Mutating a nanobody against a phosphopantetheine binding protein

The target was a phosphopantetheine binding protein from Nocardiopsaceae, possibly just one domain of it: MAGEFSVDDSVTLGIICEATDASGTRLERGDLLQDVGVDSIAGYEIRLLIRERCGVEVPEEGFEDLGSVGDLLDLVRSQAAEAC

The starting nanobody, numbered sequentially like the target rather than by an antibody scheme: QVQLQESGGGLEQAGDSLRLSCAASGLTISDHIMGWFRQAPGKEREFVAYIWKRGRIKYYTNSVKGRFTISRDNAKNTVYLQMNSLKPEDTAVYYCARARDPSVSGGKFEGAYWGQGTQVTVSS

Predicted starting complex, target first:
């Protein structure tokens, strides 16, 4: 069970895949965001979608703190007002 | 052996400012999300603030937002809590903690403190 995605992660995982056009790729918590295709353009898209869908504001420099897929999932899970 | 040593507490009057420090040993704080908790007499420990590894992402409980600022100096292996506009309800023992796992909500920090904490008392 440790390391598996929870049901609550599905929205955020979908956002990552949408922004990186990686819908056929299986993501793991340890995957680095830069390695799965999150560049500055995808990062901007992810910040926009997370704000719109989850109500979570990721600061502009926040990706300096968000290295892995898991880091982003943890941020959203900790700060989302509703199931995201 | 991991140790987190809180310091800087004291007796203050309402409206005063105080800065707490948390010096870590046996733990490299740059690898961790760090946080502050507080516990008033007869109450459960409550989350105050946390700060991500590089200090770009910070979060605060609502009652301290705008008054308290968490910061870190990774080179000194130390976390700080700047407490401005102190109120009597801020009276508590303050504890420093590290995140145990990827989840960072207030109830998920491992070893919320490693010592006695530091007492902050605010009189009206």
């Amino acid at each position: 069970m440790a390391g598996e995605f929870s049901v609550d992660d599905s929205v955020t995982l979908g956002i990552i895949c949408e922004a990186t056009d990686a819908s056929g790729t299986r993501l793991e918590r340890g995957d680095l965001l830069q390695d799965v295709g999150v560049d500055s353009i995808a990062g901007y898209e992810i910040r926009l979608l997370i704000r719109e869908r989850c109500g979570v504001e990721v600061p502009e420099e926040g990706f300096e703190d968000l290295g892995s897929v898991g880091d982003l999932l943890d941020l959203v899970r900790s700060q989302a007002a509703e199931a995201c | 052996q991991v140790q987190l040593q809180e310091s800087g507490g004291g007796l203050e009057q309402a409206g005063d400012s105080l800065r707490l420090s948390c010096a870590a040993s046996g733990l490299t704080i740059s690898d961790h999300i760090m946080g502050w908790f507080r516990q008033a007499p007869g109450k459960e420990r409550e989350f105050v603030a946390y700060i991500w590894k590089r200090g770009r992402i910070k979060y605060y409980t609502n009652s301290v937002k705008g008054r308290f600022t968490i910061s870190r100096d990774n080179a000194k292996n130390t976390v700080y809590l700047q407490m401005n506009s102190l109120k009597p309800e801020d009276t508590a023992v303050y504890y420093c903690a590290r995140a145990r796992d990827p989840s960072v909500s207030g109830g998920k920090f491992e070893g919320a403190y490693w010592g006695q904490g530091t007492q902050v008392t605010v009189s009206s």

However plausible they look, all structures and binding effects here are predictions, not measurements.

The first mutant was R56Y, in CDR2. The starting binder could not be placed reliably on the target, so R56 had no identifiable partners. Following R56Y, the binder was predicted to bind more strongly, and this became the running best. Y56 lay against target E61, E64 and D65, and its backbone hydrogen-bonded to D65. Even in this acidic patch, a flat ring resting on the carbon portions of the side chains may have fitted better than a flexible arginine.

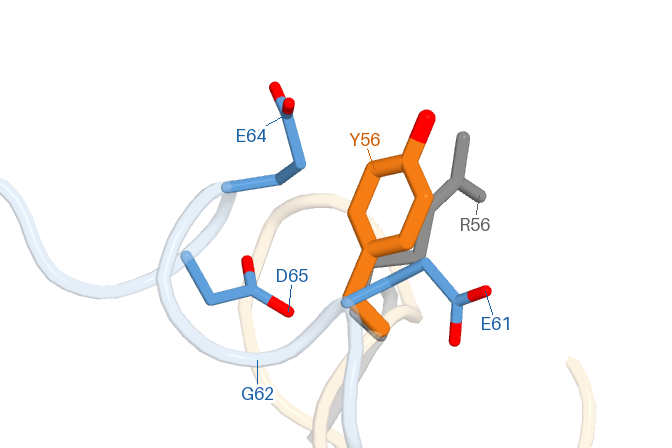
R56Y near target E61, G62, E64 and D65, with the old side chain gray, the new one orange and target residues blue. Dashes in these pictures mark polar contacts in a single prediction; some don't hold up in repeat predictions, and the text doesn't count them.

Next came D101S/P102L in CDR3. D101 had no consistent partner, while P102 rested on target D74. The predicted effect was favorable for binding, and both mutations were carried forward. S101 only grazed target D74, L102 grazed D74 and S78, and binder Y59 lost a hydrogen bond to the backbone of target E57. These contacts don't explain the gain, though removing a negative charge near D74 may have helped.

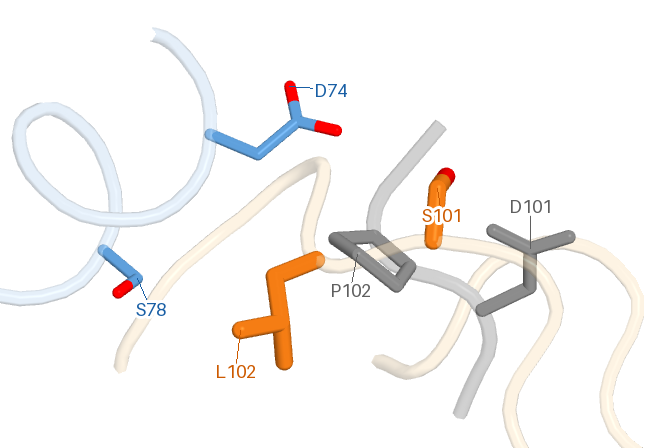
D101S/P102L beside target D74 and S78.

I33R changed a CDR1 residue with no lasting target contact. In terms of predicted binding, it made the binder far inferior to the running best. No reliable binding mode remained. The isoleucine may support the neighboring loops, a job poorly suited to a long, charged side chain.

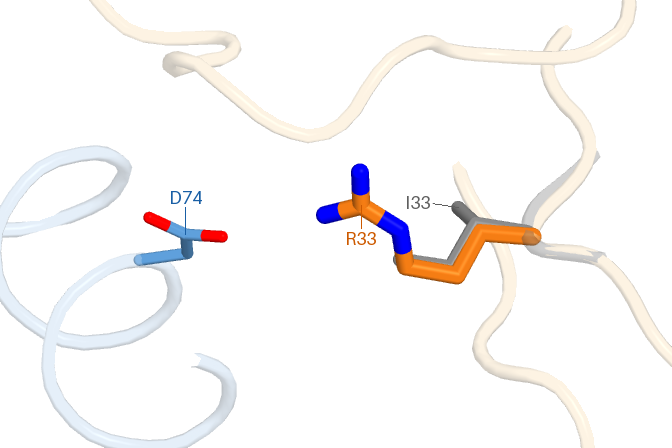
I33R overlaid on the earlier design's pose, with target D74.

R54W/Y56T changed two CDR2 residues. R54 formed a salt bridge with target E64, Y56 lay against E61, E64 and D65, and both hydrogen-bonded to D65 through their backbones. With this pair, the modelled complex seemed much more loosely bound. Its arrangement became uncertain. Tryptophan cannot form the salt bridge and threonine offers little packing surface, so either could have been responsible.

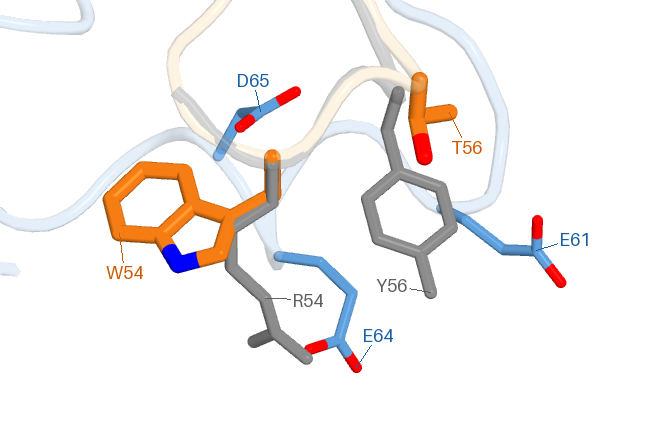
R54W/Y56T on the earlier design's pose, near target E61, E64 and D65.

Y50G replaced a CDR2 tyrosine that hydrogen-bonded to target S78 and Q79. Following this mutation, predicted binding was far weaker. The binder no longer settled into a clear position. Glycine removed both the hydroxyl and the ring holding it out toward the target's helix, which probably cost an anchor.

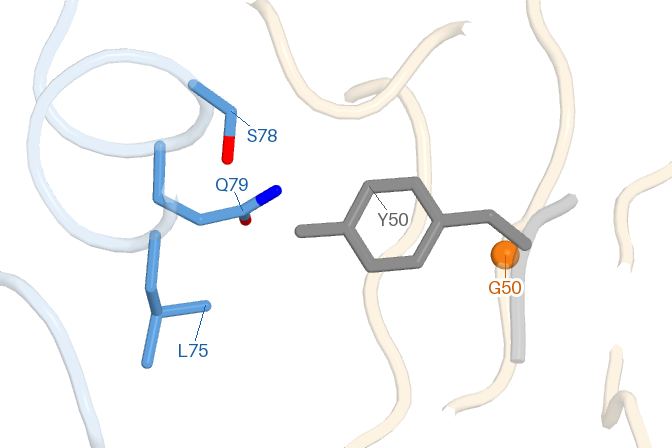
Y50G with target L75, S78 and Q79.

R54G took the side chain off the residue that paired with target E64 and made a backbone hydrogen bond to D65. Its computed effect was unfavorable for binding. G54 kept the backbone bond, but the salt bridge was gone, as was the bond from binder K53's backbone to target D65. The charge pair therefore seemed helpful, although the pose could survive without it.

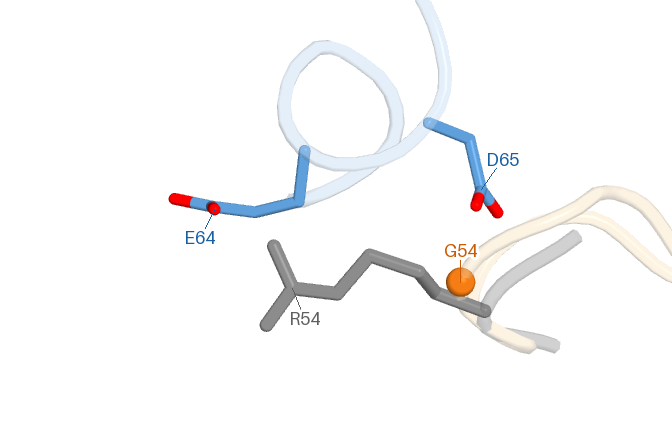
R54G next to target E64 and D65.

Y50K/K53I/G55F/Y56L reworked much of CDR2. Y50 hydrogen-bonded to target S78 and Q79, K53's backbone bonded to D65, G55 brushed D65, and Y56 covered E61, E64 and D65. For target binding, this mutant was predicted to fall far below the running best. No dependable pose emerged. Losing two contacting tyrosines or crowding the glycine's place with phenylalanine could have done it, but the effects couldn't be separated.

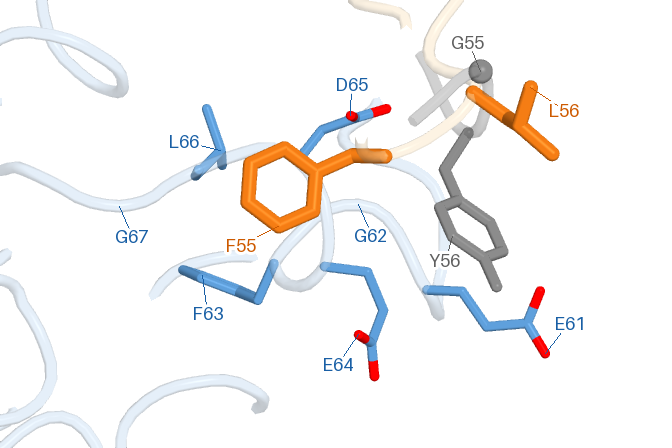
G55F and Y56L on the earlier design's pose, with target residues E61 through G67.

In I57K/S103E, the original CDR2 isoleucine nestled among target P59, G62, D65, L66 and L75 and bonded to D65 through its backbone, while S103 in CDR3 skimmed R77. With these mutations, the predicted complex seemed far looser. It lacked a well-defined interface. Putting lysine's charge into a largely nonpolar site was a plausible cause, though S103E may have contributed.

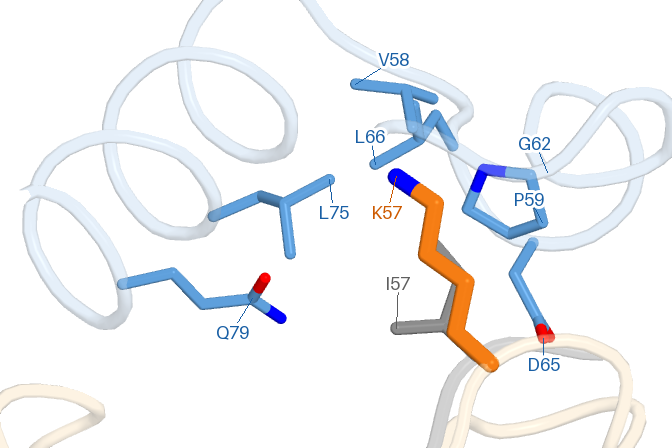
I57K on the earlier design's pose, among target V58, P59, G62, D65, L66, L75 and Q79.

R54S returned to the arginine that bridged to target E64 and backbone-bonded to D65. Following R54S, the binder was expected to bind much more weakly. This time the pose became unreliable too. Serine, like glycine, cannot supply the charge pair, but the contacts don't explain why it fared so much worse.

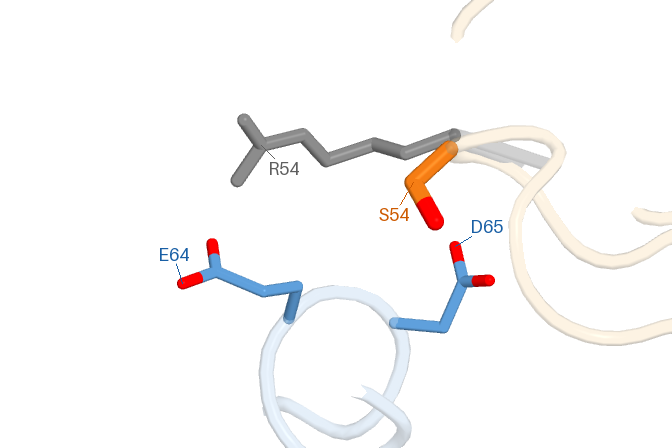
R54S on the earlier design's pose, beside target E64 and D65.

Y50R/R54S/Y56F/L102F altered the hydrogen-bond partner of target S78 and Q79, the salt-bridge partner of E64, the ring over E61, E64 and D65, and a leucine lightly touching D74 and S78. The predicted effect on binding was strongly unfavorable. No convincing complex formed. R54S had done as much alone, so this said little about the other three mutations.

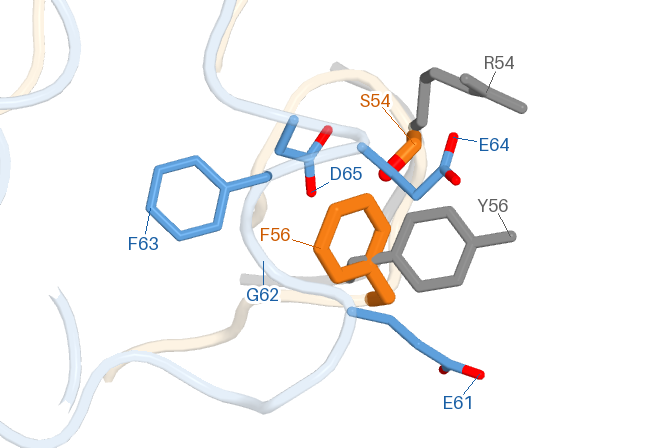
R54S and Y56F on the earlier design's pose, with target E61 through D65.

Then came Y50K/I57L/Y59S/L102A. Y50 bonded to target S78 and Q79, I57 filled the site around P59, L66 and L75, Y59 leaned on Q79, and L102 grazed D74 and S78. In predicted binding, the mutant was greatly inferior to the running best. Its placement was unresolved. Both tyrosines facing target Q79 were gone, so the conservative I57L could not be singled out.

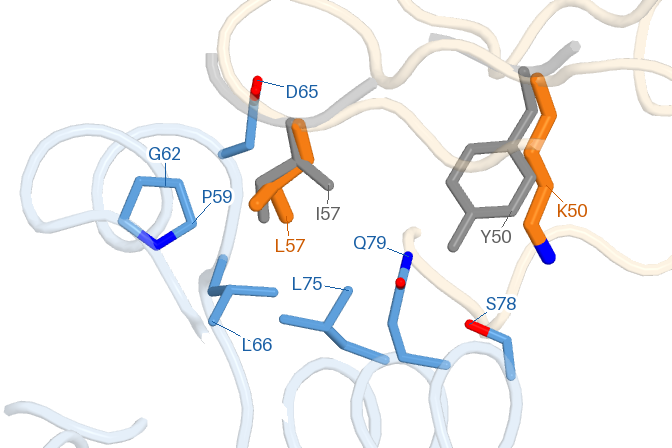
Y50K and I57L with target P59, G62, D65, L66, L75, S78 and Q79.

G55A/Y59S changed the glycine skimming target D65 and the tyrosine resting on Q79. With this pair, the computed complex seemed bound much less tightly. There was no trustworthy pose to inspect. Alanine may have strained a turn that needs glycine's backbone freedom, or serine may have been too small to reach Q79.

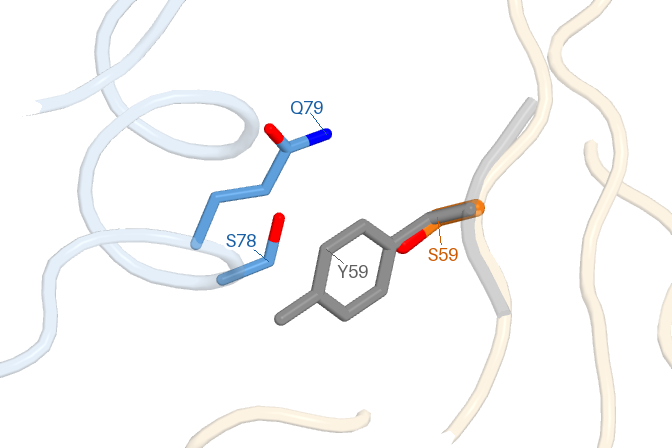
Y59S on the earlier design's pose, near target S78 and Q79.

K53T/S101A replaced a lysine whose backbone hydrogen-bonded to target D65 and a serine just touching D74. Following these mutations, predicted binding weakened sharply. The binder had no clear docking position. The old contacts offer little explanation, although a beta-branched threonine might have reshaped CDR2.

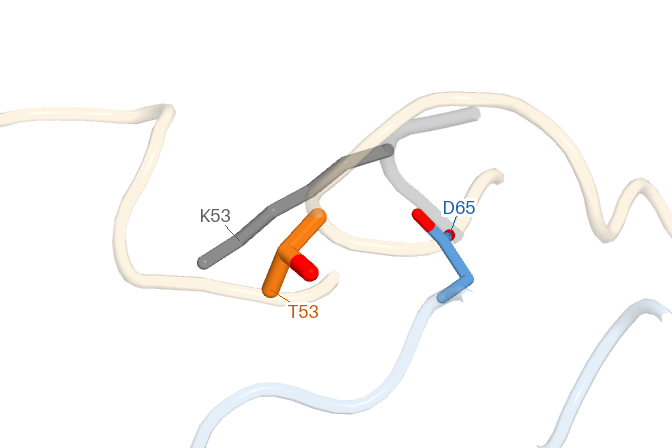
K53T beside target D65.

W52Y/S103G/V104P/S105G combined one CDR2 mutation with three in CDR3. W52 lay against target D65, L66, D71 and L75, S103 and S105 brushed R77, and V104 had no regular partner. The predicted effect was strongly favorable for binding, and all four were kept in the new running best. Y52 held on to target D65, L66 and L75 but not D71. G103 grazed target S78 and P104 grazed R77, while L102 now packed against S78. Binder G105 and G106 made backbone-to-backbone hydrogen bonds with target R77 and S78, respectively. Flexible glycines around a rigid proline may have let CDR3 fit against the end of that helix, but no mutation was tested alone.

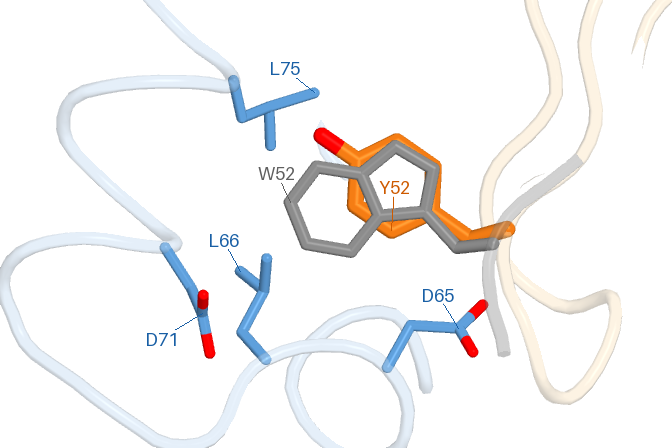
W52Y with target D65, L66, D71 and L75.

K53R swapped a lysine that by now only brushed target D65. By predicted binding, this left the binder inferior to the running best. R53 gained a hydrogen bond to the backbone of target D65, but binder L102 lost its packing on target S78 and G106 lost its backbone bond there. The bigger side chain may have shifted the binder, trading CDR3's grip for a local gain.

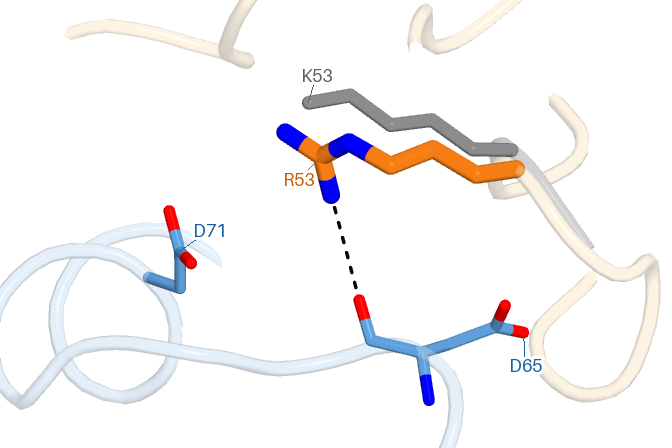
K53R near target D65 and D71.

I33R was then tried on the current running best, where I33 still made no persistent target contact. With it, the modelled complex seemed far more loosely bound. Again no reliable pose was found, consistent with an indirect structural role for the isoleucine.

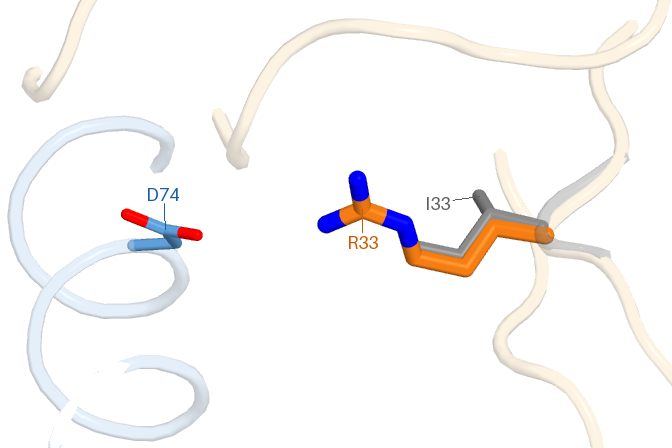
I33R laid onto the earlier design's pose, with target D74 shown.

The best design overall carried W52Y/R56Y/D101S/P102L/S103G/V104P/S105G. It was predicted to bind far better than the start, through a well-defined interface.

Its sequence: QVQLQESGGGLEQAGDSLRLSCAASGLTISDHIMGWFRQAPGKEREFVAYIYKRGYIKYYTNSVKGRFTISRDNAKNTVYLQMNSLKPEDTAVYYCARARSLGPGGGKFEGAYWGQGTQVTVSS

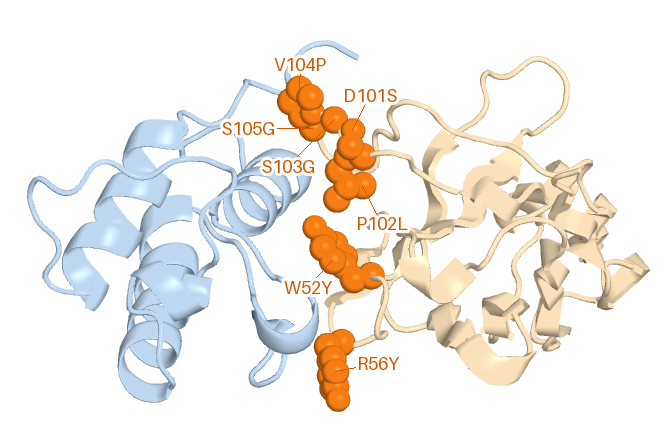
The whole final complex, with the target pale blue, the binder pale orange and side chains that differ from the start as orange spheres.

Against this target, the predictions favor an interface carried mainly by CDR2. On the binder, that means a positive R54 for target E64, an aromatic Y56 over E61, E64 and D65, and nonpolar packing from Y52 and I57 around L66 and L75. The backbones of binder residues 54, 56 and 57 should stay placed to hydrogen-bond with target D65. Binder Y50 supplies hydrogen bonds to target S78 and Q79, with Y59 resting on Q79. In CDR3, the favored arrangement puts L102 against target S78 and lets the backbones of G105 and G106 pair with target R77 and S78.

The predictions argue against stripping the side chain from binder position 50 or the charge from 54. Changes to G55, I57 and Y59 look risky too, although they were only tested in combinations. Nor do they favor adding arginine just because the target is acidic: it was unfavorable at binder positions 33 and 53, and tyrosine was preferred at 56.